# How substitutions in a nanobody change its predicted fit to a phosphohexomutase domain

The target is an alpha-D-phosphohexomutase alpha/beta/alpha domain-containing protein from bacteria. The nanobody covers a patch with three characters. One side is helical and acidic, with target residues E57 and E60 beside P56, Y59 and I63. Next to it runs the strand segment R73 to Q76, which offers both side chains and an exposed backbone. Around these lie H49 and the loop residues A51, L53, G78, L79 and K107, the last a positive charge at the edge.

Target sequence: MDQSIFRAYDIRGKYPSQINAETVREVMPTIVKALAMPPKSPKTVVLGHDARLSSPELYEACIEALGKEKGVRVMQAGLITTPMLYFLVNKHKAAGGMVVTASHNPKEYNGLKMVRAGAIPVSGKDVLARMPKNGK

Starting nanobody: QVQLVESGGGLVQAGGSLRLSCAASGSISSFNIVGWYRQAPGKQREVVATSLNPGIHDYADSVKGRFTISRDNDKNTVDLQMNNLKPEDTADYYCRARRYRLFTKLSKYWGQGTQVTVSS

Here is the predicted structure of the unmutated complex.
């Protein structure tokens, strides 16, 4: 896995060479740890995506990967913006949230923006710090 | 259970046009994401065009300006108009549909595919 995808504000890279469904599967358990979700169950995670061509594929991978996480319930928001993610996480008092997006990056890029409860941002660096120390 | 059936493929000369159609057994308006994908021999399947609810469309750079995705609610189809076809457009073309549900798995479906061959 190309570790350069772990950025200061998000996880981001070129699709499919740097970020893809396999990447999402590999990093999702660590993302869930980085969300620092409260111990109460179910842990609701709001999930959405932007309008990029690759977003449906990454969104599907996120749903499948989150479905393997114990106590996690996915609230599917569908097509949303980053500000709408923040709103929905707070409105529903969710344990966290993610949106598949690369903001204004070139079309071949995609990524994940992540927030914990209260819509507090989680950086790609926070995720990297929690990744298993196996190397690439 | 929803079935997707593609039609409209065939052999066409370079520069020609084809219109692919994807018929759904259920209501096409119930799907949040519909799209067309293609797989050329020996290559991985790639997304060609998407139509998001509420009707936002996007295209791969290789087909932009030549291909147009549309939904036809009267015929209950998702269509792909392919103009100015090139030999590199030769592939099997697949329809895909996805529907969100608030707290359930993503409902997702593939068609069986329709072959497009573009000769020089």
């Amino acid at each position: 896995m190309d570790q350069s995808i772990f950025r200061a504000y998000d996880i981001r890279g070129k699709y499919p060479s740097q970020i893809n469904a396999e990447t999402v599967r590999e990093v999702m358990p660590t993302i869930v740890k980085a969300l620092a979700m409260p111990p109460k169950s179910p842990k609701t995670v709001v999930l959405g995506h932007d309008a990029r061509l690759s977003s449906p594929e990454l969104y599907e991978a996120c749903i499948e990967a989150l479905g393997k996480e114990k106590g996690v319930r996915v609230m599917q928001a569908g097509l949303i913006t980053t500000p709408m993610l923040y709103f929905l996480v707070n409105k529903h008092k969710a344990a966290g949230g993610m949106v598949v997006t690369a903001s204004h990056n070139p079309k071949e890029y995609n990524g994940l923006k992540m927030v914990r409860a209260g819509a507090i941002p989680v950086s790609g660096k926070d995720v990297l710090a929690r990744m298993p120390k196996n190397g690439k | 259970q929803v079935q997707l059936v593609e039609s409209g493929g065939g052999l066409v000369q370079a520069g020609g046009s084809l219109r692919l159609s994807c018929a759904a057994s259920g209501s096409i308006s119930s799907f949040n994401i519909v799209g067309w994908y293609r797989q050329a021999p020996g290559k991985q399947r790639e997304v060609v065009a998407t139509s998001l609810n509420p009707g936002i469309h996007d295209y791969a750079d290789s087909v932009k300006g030549r291909f147009t995705i549309s939904r036809d609610n009267d015929k209950n189809t998702v269509d792909l108009q392919m103009n100015n076809l090139k030999p590199e457009d030769t592939a099997d073309y697949y329809c895909r549909a996805r529907r969100y549900r608030l707290f359930t798995k993503l409902s997702k479906y593939w068609g069986q595919g329709t072959q497009v061959t573009v000769s020089s």

In the starting model, CDR3 does most of the work. Binder residues R96, R98 and K108 face the acidic helix, Y100 sits by H49, and L102 and F103 lie along the strand. CDR2 covers the loops, with D58 paired to K107. Both the structures and the binding effects described here come from computation; nothing was measured.

Each round applies one or two substitutions to the parent, meaning the best design so far. After reading what the old residue does, try to guess the result before going on.

**Round 1.** Two substitutions come together: P to G at position 54, in CDR2, and R to P at position 101, in CDR3. P54 only grazes target L79, while R101 makes a hydrogen bond to Q76 through its own backbone. The pair is strongly disfavored by the calculation, and the parent stays. G54 loses its slight contact, yet P101 keeps the backbone bond to Q76, so the contacts do not explain so large a drop. Nor can the pair show which change matters.

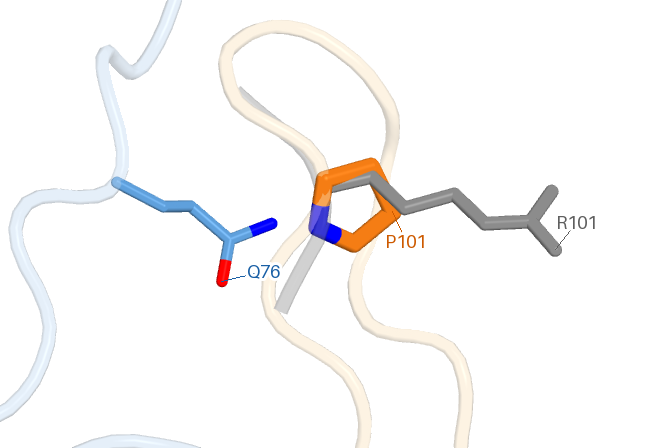
Close-up of R to P at position 101 near target Q76, with the old side chain in gray, the new one in orange and the target in blue. Dashes in these pictures mark polar contacts in a single prediction; some don't hold up in repeat predictions, and the text doesn't count them.

**Round 2.** The substitution is H to T at position 57, in CDR2. H57 neighbors D58, which does reach the target, but has no steady contact of its own. The new version comes out ahead in the prediction and becomes the parent, so T57 is carried forward. T57 has no steady target contact either. The modelled interface therefore gives no direct reason for the gain.

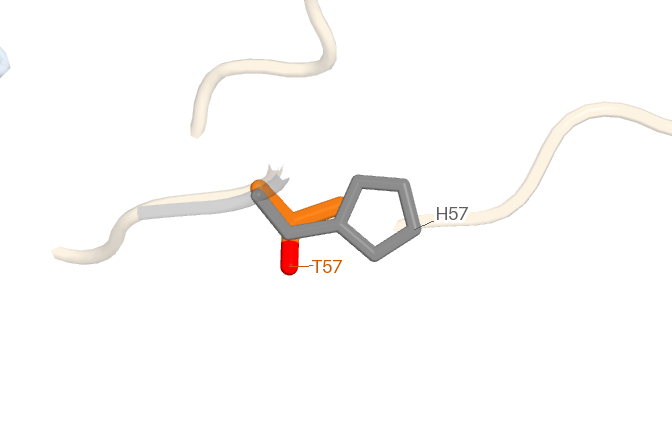
Close-up of H to T at position 57, where no target residue is near enough to be drawn.

**Round 3.** Now R becomes W at position 98, in CDR3. R98 lies against P56 and forms salt bridges with E57 and E60, a natural match for an acidic helix. The calculation sees no real difference, and the parent is kept. W98 still rests on P56 but gives up both salt bridges, and binder residue Y37 loses its contact with E57. Elsewhere, Y100 moves from Q76 to H49, and L106 reaches Y59. Perhaps the large aromatic ring and these shifts make up for the lost charge pairing.

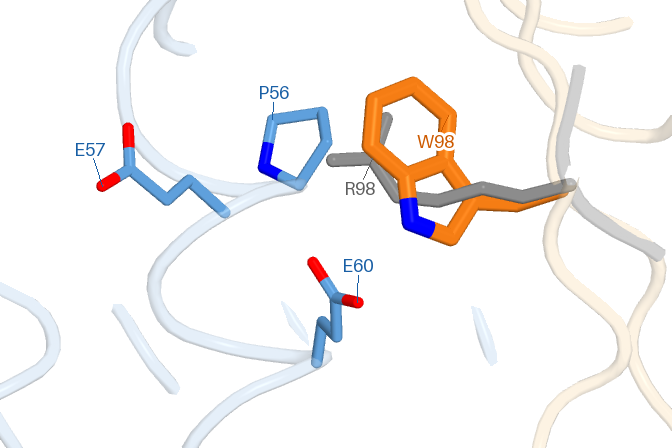
Close-up of R to W at position 98, with target residues P56, E57 and E60.

**Round 4.** Two CDR3 residues both become proline: R to P at position 101 and K to P at position 105. In this parent's model, each original residue has only a marginal contact with Q76. The double variant is much less likely to bind, by the model, and is set aside. Both prolines stay just as marginally placed, while R96 gains a salt bridge with E57 and L102 pairs with the backbone of Q76. Those gains do not account for the result. One possibility is that stiff prolines suit this loop poorly.

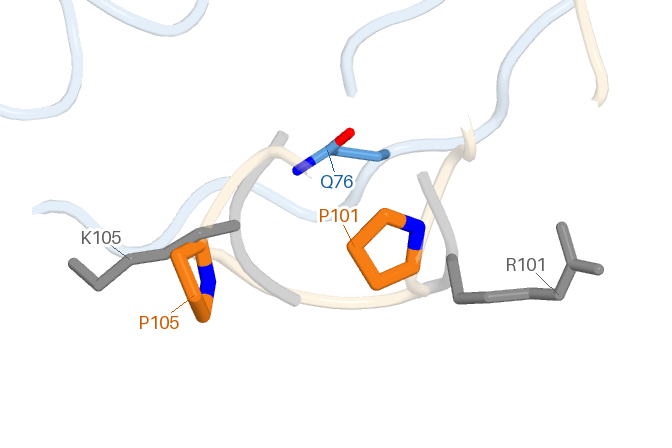
Close-up of R to P at position 101 and K to P at position 105, with target residue Q76.

**Round 5.** Here R to P at position 101 is tried alone. As before, R101 sits in CDR3 with a slight contact to Q76. The single substitution is predicted to weaken binding severely, so the parent remains. The model offers no placement reliable enough for reading new contacts. This round does isolate the change: proline at 101 is enough to cause a large predicted loss. Its rigid ring, the missing positive charge, or both could be responsible.

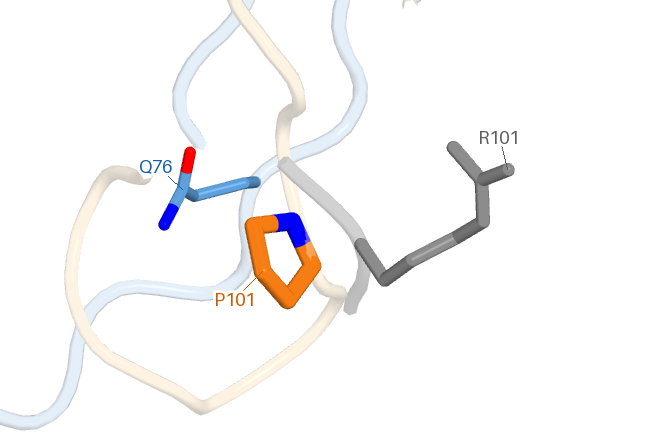
Close-up of R to P at position 101 as a single change, with target residue Q76.

**Round 6.** Two substitutions arrive together: L to F at position 52, in CDR2, and T to G at position 104, in CDR3. L52 rests on A51, and T104 bonds to Q76 through its backbone. The modelled interaction gets stronger, and both F52 and G104 pass into the new parent. F52 now reaches H49, A51 and P56, while G104 keeps the backbone bond. R101 and L102 also gain backbone bonds to Q76, although T50 loses L53 and L102 loses M75. A larger aromatic ring plausibly covers more of this surface, but the two effects were not separated.

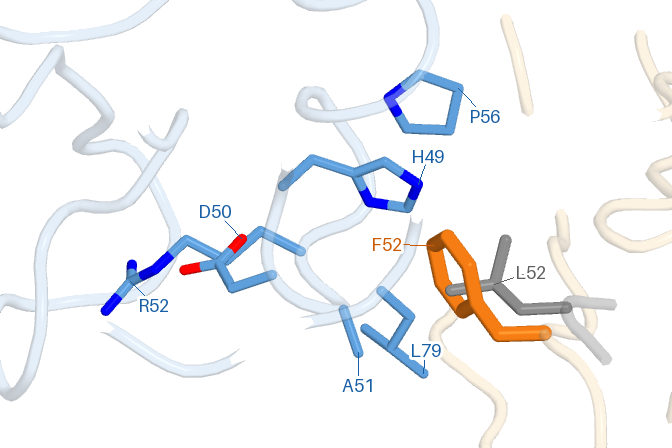
Close-up of L to F at position 52, with target residues H49, D50, A51, R52, P56 and L79.

**Round 7.** The substitution is R to K at position 96, early in CDR3. R96 forms a salt bridge with E60 on the acidic helix. The lysine version is favored by the calculation, and K96 is carried forward. It is now bridged to both E57 and E60, and L106 additionally settles against Y59. The positive charge is preserved, so the likely benefit is that the lysine is better placed between the two acids.

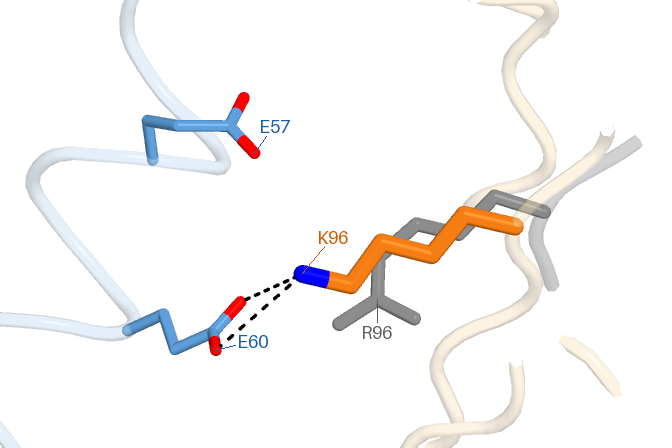
Close-up of R to K at position 96, with target residues E57 and E60.

**Round 8.** At position 59, at the end of CDR2, Y becomes P. Y59 holds K107 with a hydrogen bond from its backbone, not from its aromatic side chain. The modelled interaction gets much weaker, and the parent stands. P59 has only faint contact with L53 and K107, and the backbone bond is gone. Y100 also leaves H49 and the backbone of L79 for Q76. Proline restricts the backbone, which may be what upsets this edge of the interface.

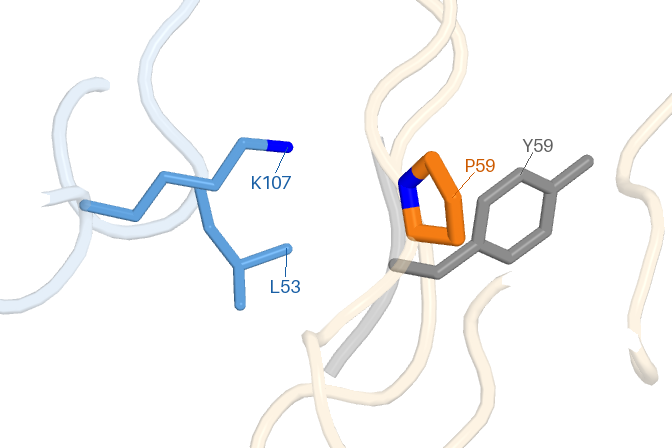
Close-up of Y to P at position 59, with target residues L53 and K107.

**Round 9.** Two CDR3 residues change: R to V at position 98 and Y to P at position 100. R98 covers P56 and bridges E57 and E60. Y100 lies against H49, Y59 and G78, and its side chain hydrogen-bonds to H49 and to the backbone of L79. The pair comes out far behind in the prediction and is dropped. V98 just reaches E60, P100 just reaches Q76, and R101 loses its backbone bond. The replacements carry neither the charge nor the aromatic ring, though the pair cannot say which loss weighs more.

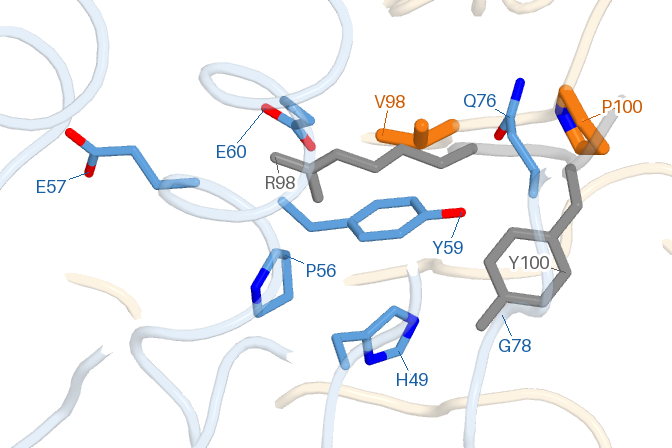
Close-up of R to V at position 98 and Y to P at position 100, with target residues H49, P56, E57, Y59, E60, Q76 and G78.

**Round 10.** The substitution is F to L at position 103, in CDR3. F103 lies across R73 and M75 on the target's strand. The leucine version is predicted to weaken binding, and the parent is retained. L103 has just a slight contact with Q76. The changes spread: F52 moves from H49 to R52, and D61 trades its salt bridge with K107 for a place near the like-charged E108. Leucine is oily too, but it is smaller and not aromatic, so it may cover the strand less well.

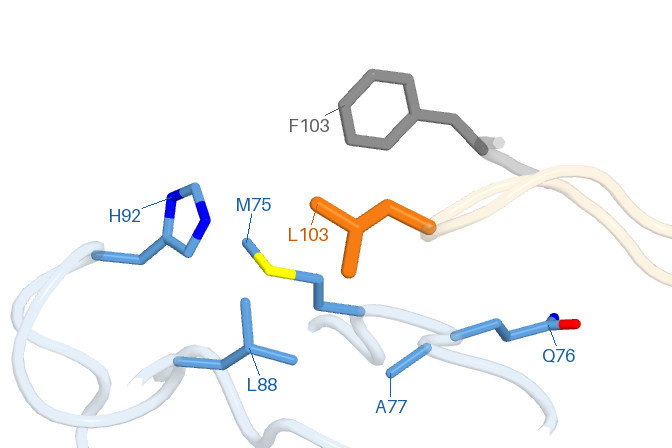
Close-up of F to L at position 103, with the old binder laid onto the new pose and target residues M75, Q76, A77, L88 and H92.

**Round 11.** K becomes R at position 105, in CDR3. K105 bonds to Q76 through its backbone, with no steady side-chain contact. By the calculation, the two versions are about equally likely to bind, so the parent is unchanged. R105 keeps the same backbone bond. Both residues are positively charged, and the contact that counts here does not depend on the side chain, which fits the flat result.

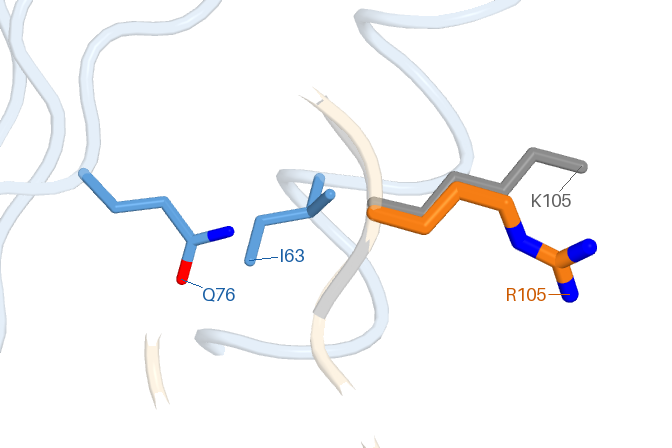
Close-up of K to R at position 105, with target residues I63 and Q76.

**Round 12.** Position 59 returns, this time as Y to V. In the parent, Y59 uses its backbone to bond with K107. The prediction barely moves, and the parent is kept. V59 retains the backbone bond, although D58 loses its side-chain bond to the backbone of L53. The tyrosine ring seems to matter little, provided the backbone contact survives.

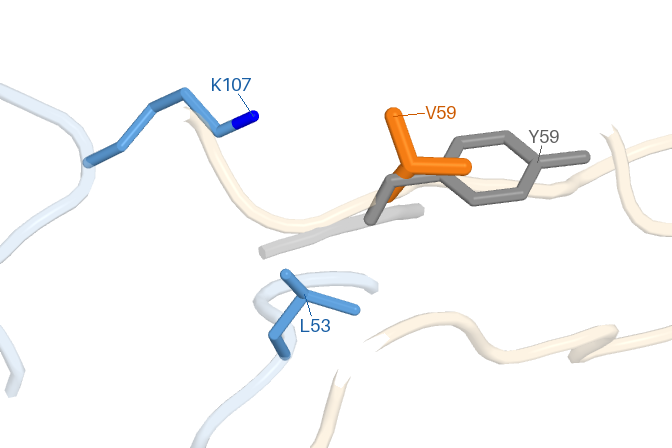
Close-up of Y to V at position 59, with target residues L53 and K107.

**Round 13.** Positions 98 and 100 change together again, now R to P and Y to V. R98 still bridges E57 and E60 beside P56, and Y100 still nestles among H49, Y59 and G78 while bonding to the backbone of L79. This pair is heavily disfavored by the calculation, and the parent survives. The model yields no trustworthy placement, so new contacts cannot be described. Losing a positive charge opposite acids and a polar aromatic ring beside H49 is a reasonable suspect, with the shares unknown.

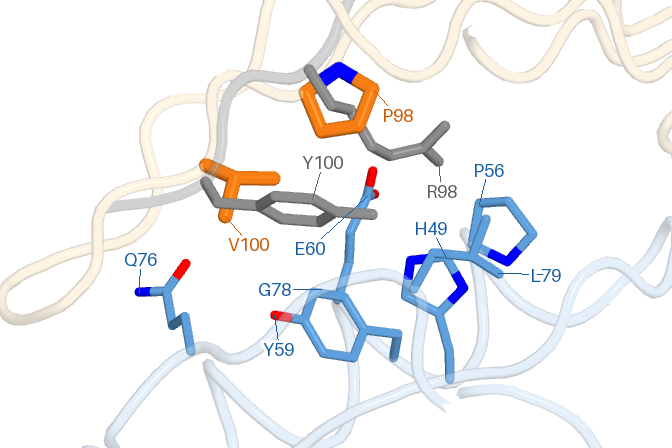
Close-up of R to P at position 98 and Y to V at position 100, with target residues H49, P56, Y59, E60, Q76, G78 and L79.

**Round 14.** K becomes N at position 105. This removes the positive charge from a residue whose steady contact is its backbone bond to Q76. The calculation finds the variant and the parent nearly level, and the parent stays. N105 makes the same backbone bond. Together with the arginine version, this suggests that neither charge nor length is critical here.

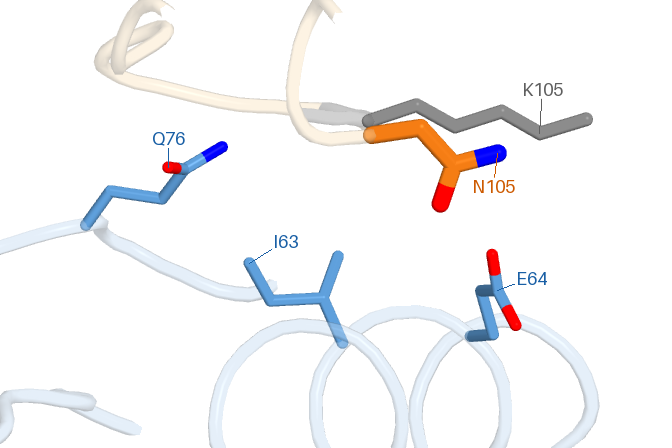
Close-up of K to N at position 105, with target residues I63, E64 and Q76.

**Round 15.** Two substitutions are paired: D to Y at position 58, in CDR2, and L to W at position 106, in CDR3. D58 forms a salt bridge with K107, touches L53 and bonds to its backbone. L106 fits against Y59, E60 and I63. The double variant is much less likely to bind, by the model, and is not adopted. No reliable placement emerges. Tyrosine cannot supply the negative charge that K107 meets in the parent, and tryptophan may be too bulky at 106, but the blame cannot be divided.

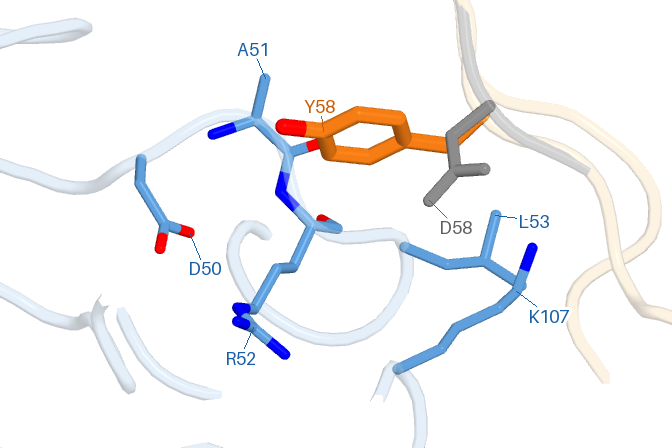
Close-up of D to Y at position 58, with the variant laid onto the earlier design's pose and target residues D50, A51, R52, L53 and K107.

**Round 16.** The substitution is I to Q at position 56, in CDR2. I56 lightly brushes A51 and L79. The glutamine version falls behind in the prediction, and the parent is held. Q56 actually sits more firmly against A51, but other contacts suffer: F52 leaves H49 for R52, Y100 loses the backbone of L79, and D61 ends up near E108. A polar side chain may be less at home beside these small, oily residues.

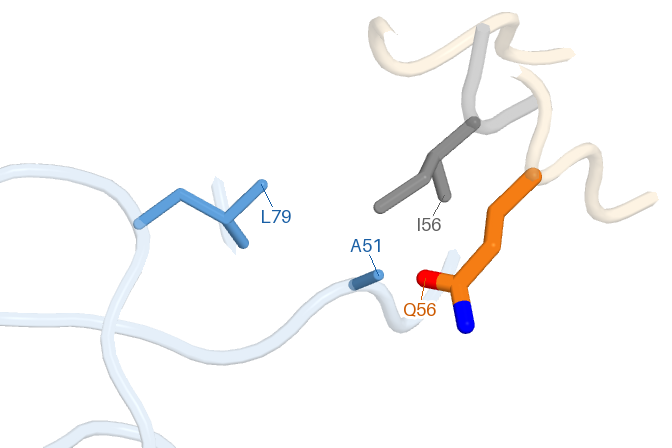
Close-up of I to Q at position 56, with target residues A51 and L79.

**Round 17.** Finally, F becomes K at position 52, in CDR2, and L becomes I at position 102, in CDR3. F52 covers H49, A51 and P56. L102 rests on M75 and pairs backbone to backbone with Q76. The pair is predicted to weaken binding greatly, so the parent stands. The model gives no dependable placement. Swapping an aromatic ring for a charged chain looks the harsher change, since leucine and isoleucine are both oily, but the pair does not prove it.

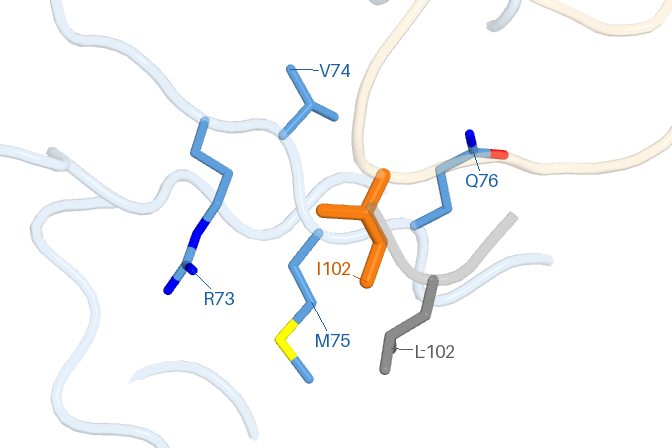
Close-up of L to I at position 102, with the variant laid onto the earlier design's pose and target residues R73, V74, M75 and Q76.

The best design therefore carries F52, T57, K96 and G104. It comes out far ahead of the starting nanobody in the prediction, with a confidently modelled interface.

Final nanobody: QVQLVESGGGLVQAGGSLRLSCAASGSISSFNIVGWYRQAPGKQREVVATSFNPGITDYADSVKGRFTISRDNDKNTVDLQMNNLKPEDTADYYCKARRYRLFGKLSKYWGQGTQVTVSS

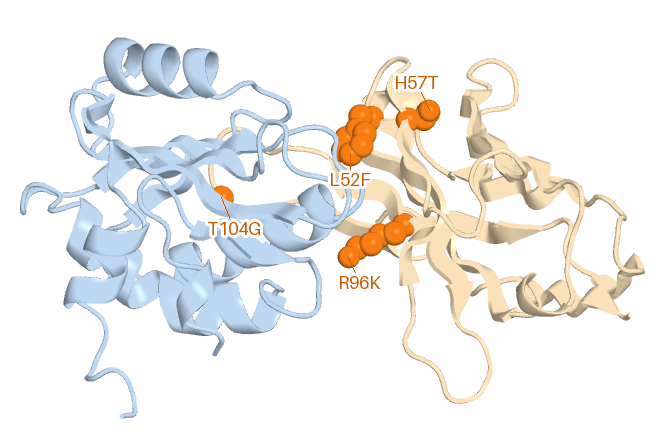
The whole final complex, with the target in pale blue, the binder in pale orange and the side chains that differ from the start as orange spheres.

## What this target wants from a binder

Against the acidic helix, the predictions favor positive charge. Lysine at position 96 is preferred to arginine, and it meets both E57 and E60. At position 98, arginine serves well, but tryptophan does about equally well, so a large aromatic ring against P56 is an alternative. Valine and proline at 98 fared badly only alongside changes at 100, which leaves their own effect open.

Along the strand, the predictions favor phenylalanine over leucine at position 103, where it covers R73 and M75. Nearby, the CDR3 backbone bonds to Q76. Proline at 101 is clearly disfavored, even alone. Position 105 is tolerant: lysine, arginine and asparagine look alike, while proline was tested there only together with proline at 101.

Around H49 and the loops, tyrosine at position 100 and phenylalanine at position 52 have well-supported places in the model. The evidence for each comes from paired changes, so it is suggestive, not conclusive. Isoleucine is preferred to glutamine at 56. Threonine is preferred to histidine at 57, for reasons the contacts do not show.

At the K107 edge, aspartate at 58 offers a matching negative charge, although its replacement was tested only in a pair. Position 59 needs its backbone contact more than its side chain: valine is tolerated, proline is not.

In short, the predictions favor positive charge facing E57 and E60, aromatic cover on the strand and beside H49, and negative charge near K107. They advise against proline at 59 and 101, and against trading away a large contact residue without something that can take over its role.